# Minibinder variants against a kinesin light chain

The target is kinesin light chain from Rotaria.

Target sequence: MMRYIVYIKSIFIKNVFLSDEGEVLINWCSDSNDIGFFYIEHGHYEEGLSMLNKCLETQKRSLPDDHPSLVATYSHITLGLSKLHRYSEAFDIGMKAFDIATKQLGDEHEQTCYLRAMLKLIADQMELH

Starting binder sequence: SPDLTGEEQANAKAYRKVPRKFVRILRRFRRREAAGDFENAGKDDAQLIEMEPEYTRLFNLVN

Co-folded model of the target and the binder:
């Protein structure tokens, strides 16, 4: 007998696996990343972080720890944590994103520059608090 | 779907459709915003905000 939660998850899994397995996994993480970021932009920080952390969990199971796709997810989590005044956590996660961006994309890449600026702002906030 | 209530079947349909609709509208919002079509981007933004509670409910239901 199929339980309600198992039935819902099986429908979700079928939708996720009906296309190219690699692209389906990437698309789901991309969708959760985009939606989570939108939530953060509109002040729903905890809900957005929950979605972004789920995306990160999925990415980490299927990607190396230094994969460039992690940069966007870590960056969005960093922003959400910063908005919640969780600056120490935001700095730790932001540094993970910055290290990957520097090594994989380069010092002058727009994402690397963005992260550098965001980390400076977070560090300034940590000194005031 | 055996042994599911009407509410459970409705949730299963919503779970299949709502995330796809949200993403489709979100991507349209981003394009319109980038193109300077702020009036229509504003309508998309309002629709996305209206959809947030149902999307959050469905996300939490299965995660």
């Amino acid at each position: 007998m199929m339980r309600y939660i198992v039935y819902i998850k099986s429908i979700f899994i079928k939708n996720v696996f009906l296309s190219d397995e690699g692209e389906v996994l990437i698309n789901w993480c991309s969708d959760s990343n985009d939606i989570g970021f939108f939530y953060i932009e509109h002040g729903h920080y905890e809900e957005g972080l929950s979605m972004l952390n789920k995306c990160l969990e999925t990415q980490k199971r299927s990607l190396p720890d230094d994969h460039p796709s992690l940069v966007a997810t870590y960056s969005h989590i960093t922003l959400g944590l910063s908005k919640l005044h969780r600056y120490s956590e935001a700095f730790d996660i932001g540094m993970k994103a910055f290290d990957i961006a520097t090594k994989q994309l380069g010092d002058e890449h727009e994402q690397t520059c963005y992260l550098r600026a965001m980390l400076k702002l977070i560090a300034d906030q940590m000194e005031l608090h | 779907s055996p042994d599911l209530t009407g509410e459970e079947q409705a949730n299963a349909k919503a779970y299949r459709k709502v995330p796809r609709k949200f993403v489709r509208i979100l991507r349209r919002f981003r394009r319109r915003e980038a193109a300077g079509d702020f009036e229509n981007a504003g309508k998309d933004d309002a629709q996305l905000i209206e959809m947030e509670p149902e999307y959050t409910r469905l996300f939490n239901l299965v995660n």

All structures and binding outcomes here are computed predictions, not measurements.

## The two binder helices and their target partners

Trial 1 makes the binder mutation R30N. Carrying it, the binder is predicted to interact far more weakly than the starting sequence, which remains the working design. In binder helix 1, R30 forms a salt bridge with target E41. Asparagine is shorter and uncharged, and the variant cannot be placed reliably on the target, suggesting that the reach or charge of arginine matters.

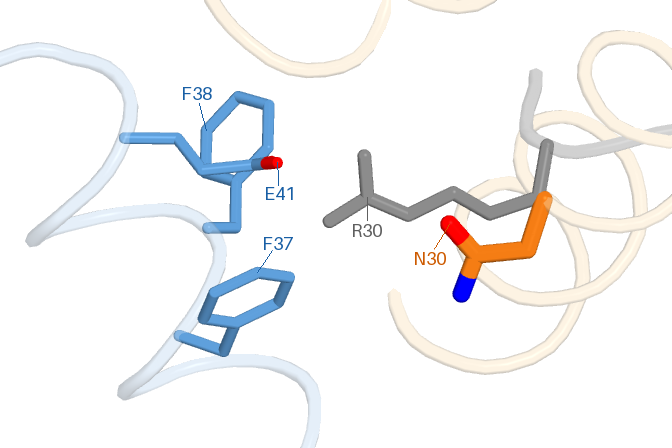
R30N beside target F37, F38 and E41, with the old side chain gray, the new one orange and target residues blue. In every panel, a dashed line is a polar contact in that particular model; some don't hold up in repeat predictions, and the text doesn't count them.

Under L4F/F22A, in trial 2, predicted affinity moves downward, and the pair is dropped. Binder loop residue L4 rests against target Y7, while F22 in helix 1 sits among target I35, F38 and Y39. No dependable binding arrangement emerges for the variant. Removing a ring from that hydrophobic patch is a plausible cause, though its effect cannot be separated from that of L4F.

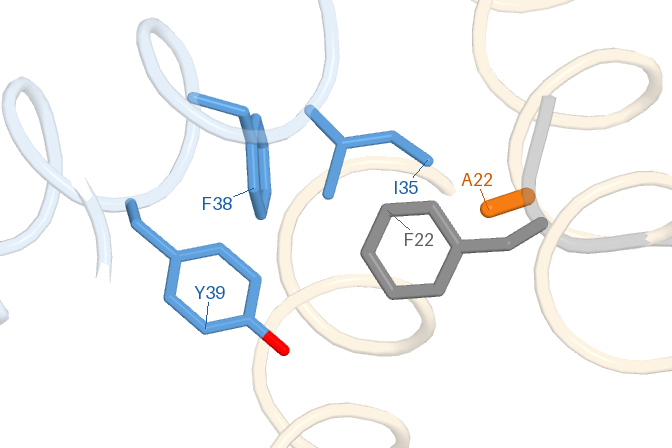
F22A with target I35, F38 and Y39, the variant overlaid on the earlier pose.

In trial 3, the computed affinity conferred by Y15K trails that of the working design by a wide margin. Y15, in binder helix 1, lies against target I8 and F12. Lysine replaces its broad ring with a flexible, charged chain, probably a poor partner for these nonpolar residues, and the binder's placement becomes uncertain. Tyrosine stays.

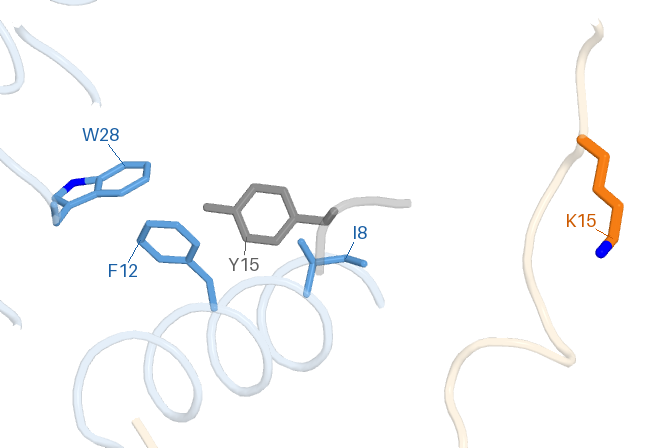
Y15K with target I8, F12 and W28, the variant overlaid on the earlier pose.

Trial 4 evaluates D45E. Predicted verdict: a gain, and the mutation enters the working design. D45, in binder helix 2, hydrogen-bonds to target H42. Glutamate keeps that bond and also packs against target F38 and H42, so its extra methylene seems to add useful reach while preserving the polar tip. Elsewhere, binder V62 picks up target F12.

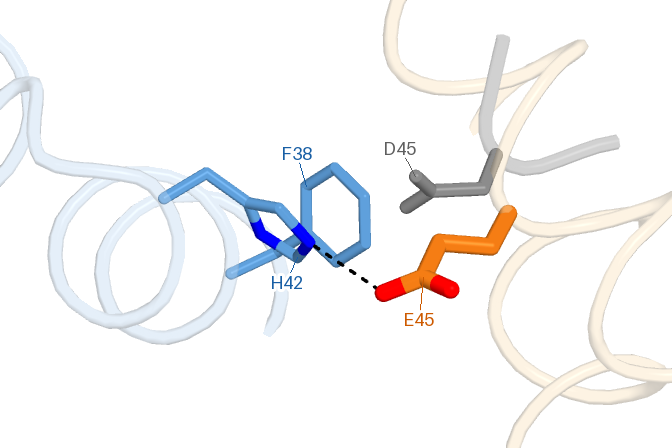
D45E beside target F38 and H42.

Carrying F29W, in trial 5, the binder forms a weaker modelled interaction than the working design. F29 in helix 1 contacts target F38, and the larger tryptophan reaches target H42 as well. Binder L61 gains target I5, but binder L4 and V62 lose target Y7 and F12, and binder N11 loses its hydrogen bond to target Y4. The added bulk may disturb the fit farther away, and phenylalanine is retained.

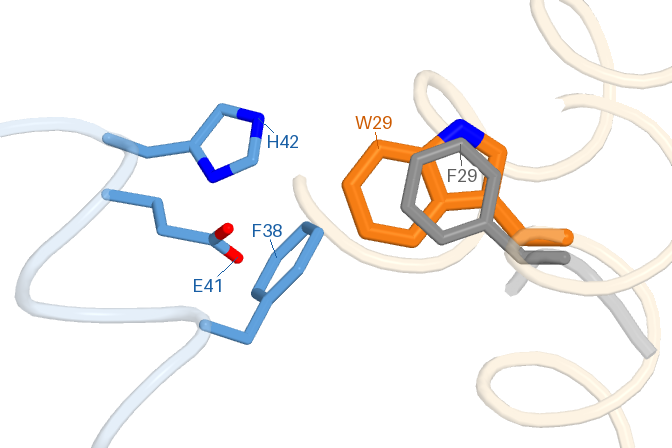
F29W beside target F38, E41 and H42.

Under A12M, in trial 6, predicted affinity hardly moves, so alanine stays. A12 in binder helix 1 touches target I11, and methionine extends to target Y7 and I8 too. Meanwhile, binder F22 loses its contact with target F38, which may offset the added packing.

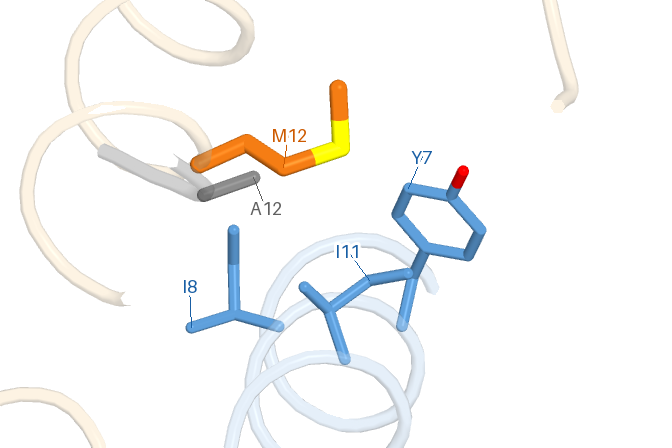
A12M beside target Y7, I8 and I11.

In trial 7, the affinity expected from L4I/R30H falls far below that of the working design. Neither new residue holds a stable contact, so the loop's packing with target Y7 and the salt bridge to target E41 disappear. Binder F22, V23 and V62 also lose packing, although binder Y55 gains target W28. Histidine is short and mostly neutral, so the result agrees with R30N, but L4I may contribute. Both are discarded.

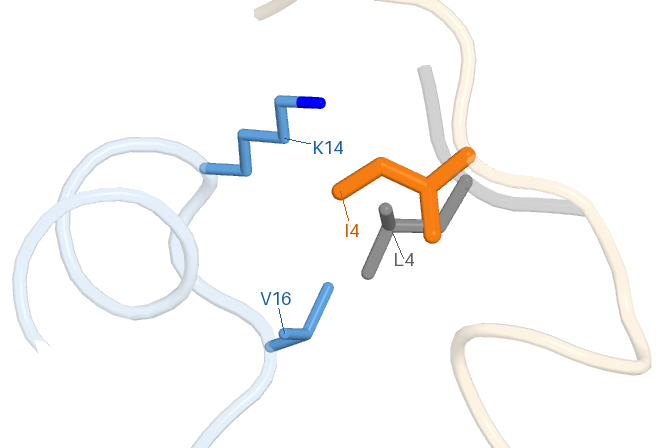
L4I with target K14 and V16, the old binder overlaid on the new pose.

## The surface around target W28 and I35

Trial 8 tests L26F. Predicted verdict: a large loss. L26 in binder helix 1 fits against target D34, I35 and F38, whereas the phenylalanine variant finds no convincing position on the target. Both side chains are hydrophobic, so the likely problem is shape, with too little room for a rigid ring. Leucine is kept.

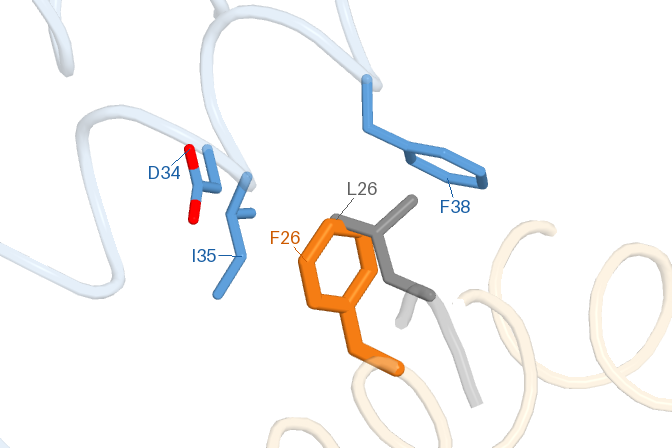
L26F beside target D34, I35 and F38.

Carrying F59L, in trial 9, the binder is predicted to hold the target far more weakly. F59 in binder helix 2 spans target W28, S50, M51 and K54. With leucine, the modelled complex is too uncertain to assign contacts. This broad site appears to need more surface than leucine offers, the reverse of binder position 26, and the ring stays.

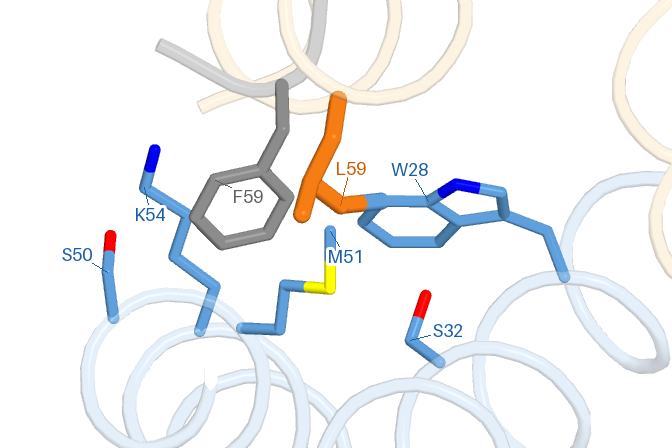
F59L beside target W28, S32, S50, M51 and K54.

Under P19Y, in trial 10, computed affinity moves sharply upward, and the mutation joins D45E in the working design. P19 in binder helix 1 only grazes target W28. Tyrosine packs against target F17, W28, D31 and I35 and hydrogen-bonds to that aspartate, apparently filling unused space. Removing proline may also steady the helix.

The binder shifts on the target as well. Its Y15 gains a hydrogen bond to target W28, while its L4 and E8 lose packing with target Y7 and Y4, and its N11 loses the hydrogen bond to target Y4.

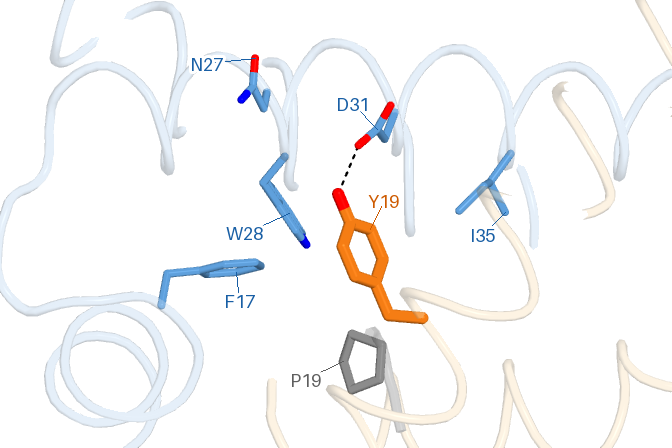
P19Y beside target F17, N27, W28, D31 and I35.

## Binder helix 1 near target F12

In trial 11, the predicted affinity conferred by R16A/V23I roughly equals that of the working design, and neither mutation is kept. Binder R16 hydrogen-bonds to the backbone of target V16, whereas alanine merely brushes target F12. Isoleucine at binder position 23 keeps valine's contact with target D31 and adds target I35.

As the pose shifts, binder R27 gains a salt bridge to target D34, binder N63 gains a backbone hydrogen bond with target K54, and binder Y19 loses target F17. These changes may cancel out.

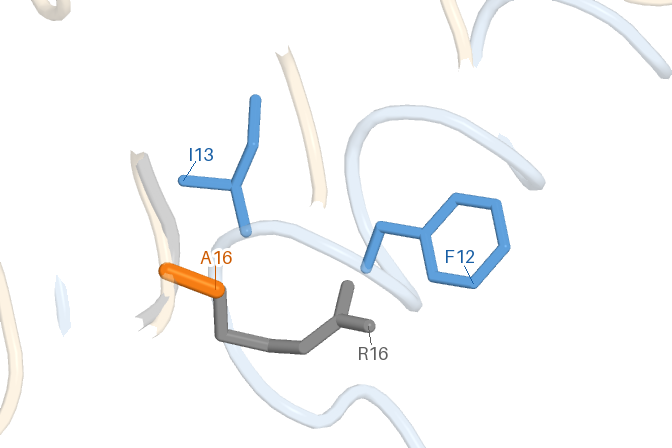
R16A with target F12 and I13, the old binder overlaid on the new pose.

Trial 12 evaluates R16V. Predicted verdict: neutral, so arginine remains. Valine trades the hydrogen bond for packing against target F12 and V16. Binder Y19 again loses target F17, and binder N63 swaps packing for a backbone hydrogen bond with target K54. Together with trial 11, this suggests that the arginine's bond is replaceable.

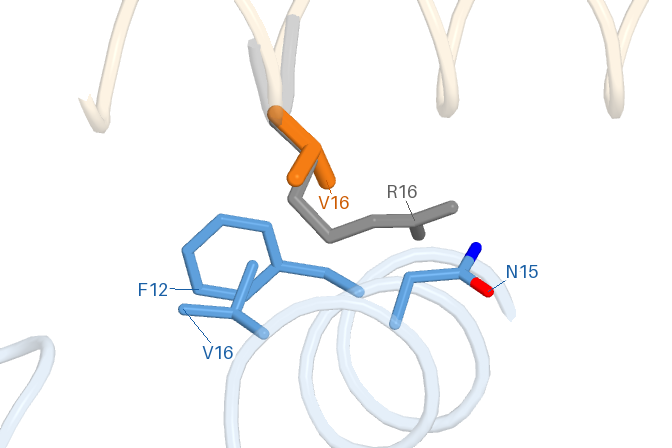
R16V with target F12, N15 and V16, the old binder overlaid on the new pose.

Carrying E8Y, in trial 13, the binder about matches the working design in modelled binding strength. Binder E8 has no lasting partner in the current pose. Tyrosine reaches target K9 and F12, and the backbone bond between binder N63 and target K54 appears again. The contacts do not explain why this brings no benefit, and the mutation is left out.

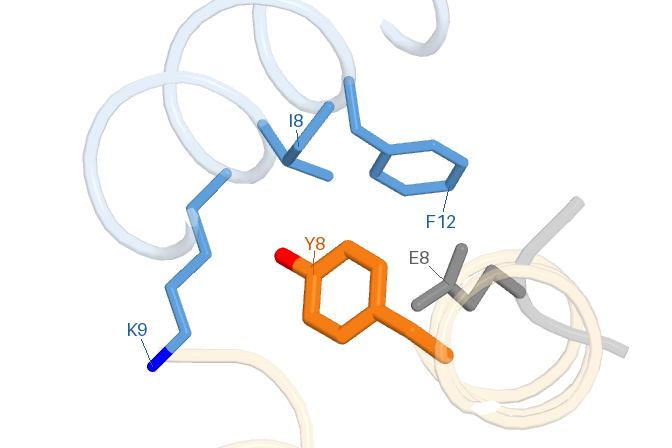
E8Y beside target I8, K9 and F12.

Under A12V, in trial 14, expected affinity stays about level, and the working design is unchanged. The side chain's contact moves from target V16 to target I13. Binder S1 and L4 settle against target F12, and binder N63 makes the same swap as in trial 12. As with A12M, extra hydrophobic bulk here seems tolerated but unrewarded.

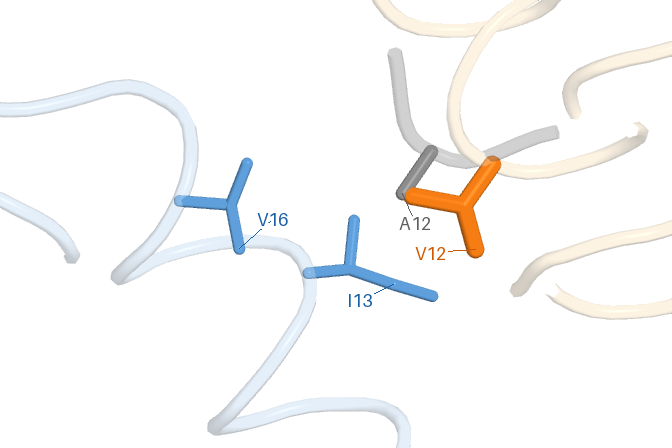
A12V beside target I13 and V16.

## Along the target surface from D31 to M51

In trial 15, the computed affinity conferred by Y55M/V62W lies far behind that of the working design, and both helix 2 mutations are dropped. Binder Y55 packs against target I35, Y39 and M51, which methionine only skims. Binder position 62 exchanges a faint contact with target F12 for one with target I13.

Binder Y15 loses its hydrogen bond to target W28, and binder Y19 switches its bonding from target D31 to target S32 and the W28 backbone. Binder V23 gains target I35. Lost aromatic packing may underlie the decline, but neither mutation is tested alone.

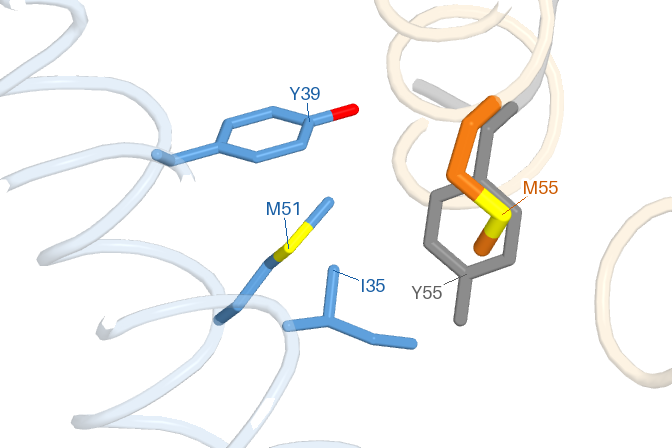
Y55M beside target I35, Y39 and M51.

Trial 16 tests E45M. Predicted verdict: a large loss. Binder E45 combines packing against target F38 and H42 with a hydrogen bond to the histidine. Methionine has similar reach but no carboxylate, and the variant yields no trustworthy pose. Read alongside D45E, this suggests that the site needs both length and a polar tip, so glutamate stays.

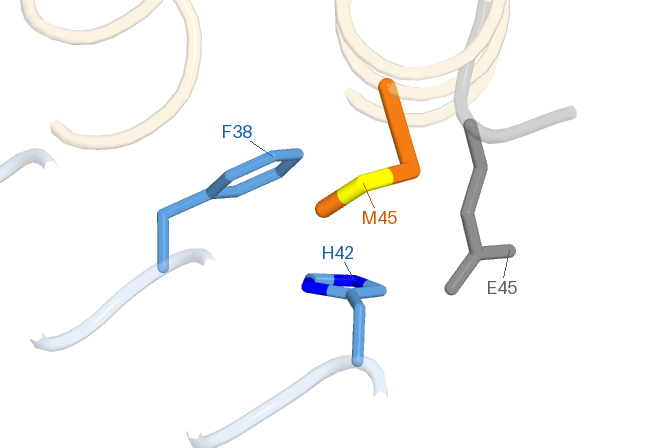
E45M beside target F38 and H42.

Carrying T56I, in trial 17, the binder forms a far weaker predicted interaction than the working design. T56 in helix 2 hydrogen-bonds to target Y39. Isoleucine touches target Y39 and E47 but cannot make that bond. Covering polar groups without offering them a partner is probably costly, and threonine is retained.

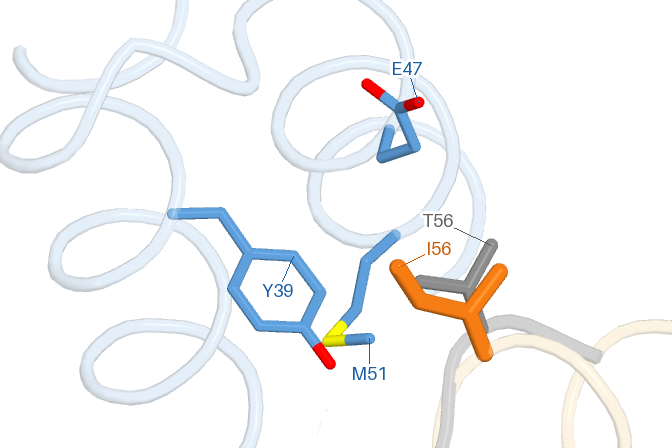
T56I beside target Y39, E47 and M51.

Under E8N/E52M, in trial 18, predicted affinity moves upward, and both mutations enter the working design. Binder position 8 makes no persistent contact before or after. In binder helix 2, M52 keeps glutamate's packing and backbone hydrogen bond with target Y39, replaces a hydrogen bond to target H44 with packing, and adds target F38.

Binder Y19 loses target F17, and binder N63 again trades packing for a backbone bond with target K54. A flexible nonpolar chain plausibly suits the aromatic cluster around binder position 52, but the gain can be credited only to the pair.

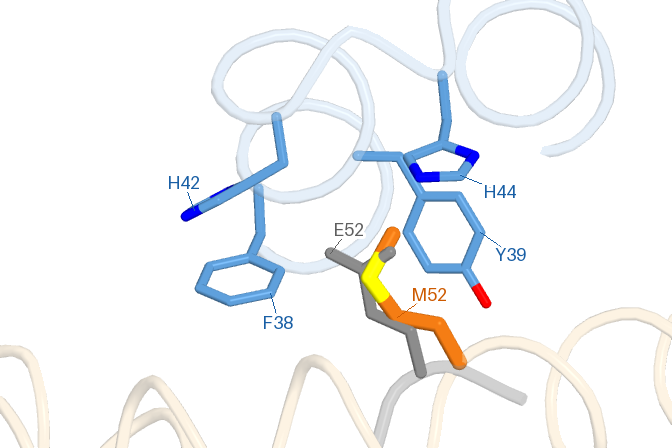
E52M beside target F38, Y39, H42 and H44.

In trial 19, the modelled affinity conferred by R27K is about equal to that of the working design, which keeps arginine. Either residue at this position in binder helix 1 forms a salt bridge with target D31, suggesting that a positive charge on a long side chain is enough.

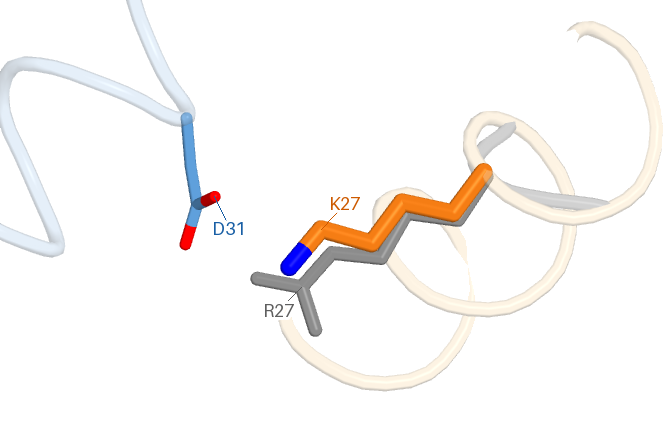
R27K with target D31, the old binder overlaid on the new pose.

## The whole interface

The best design overall carries E8N/P19Y/D45E/E52M. It is predicted to bind far better than the starting sequence, and its interface is modelled with confidence.

Final binder sequence: SPDLTGENQANAKAYRKVYRKFVRILRRFRRREAAGDFENAGKDEAQLIEMMPEYTRLFNLVN

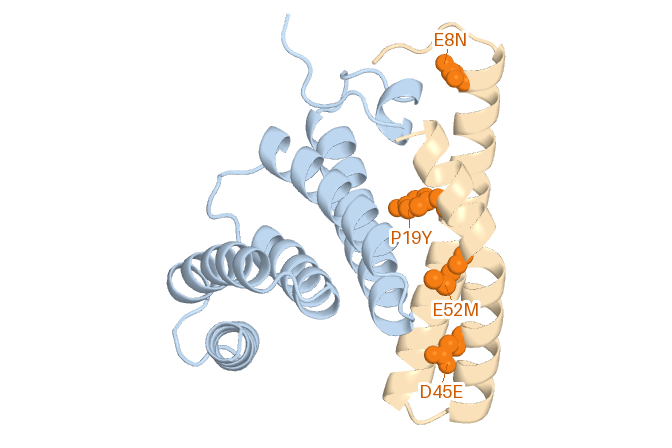
The final complex, with the target pale blue, the binder pale orange and side chains that differ from the start as orange spheres.

The predictions favor a binder that covers target W28, I35, F38, Y39 and M51 with closely fitted hydrophobic side chains. On the binder, that means tyrosine at 19, leucine at 26 and phenylalanine at 29 and 59, with tyrosine retained at 15. Aromatic rings at 22 and 55 and methionine at 52 also look favorable, though the evidence comes from paired mutations.

Around this core, the predictions favor specific polar partners: binder R30 for target E41, binder E45 for target H42, binder T56 for target Y39, and arginine or lysine at binder position 27 for target D31. Binder positions 8, 12 and 16 tolerate the substitutions tried, but extra packing there brings no computed benefit.

The binder changes to avoid are larger rings at 26 or 29, a smaller side chain at 59, lysine at 15, short neutral residues at 30, and nonpolar replacements at 45 or 56.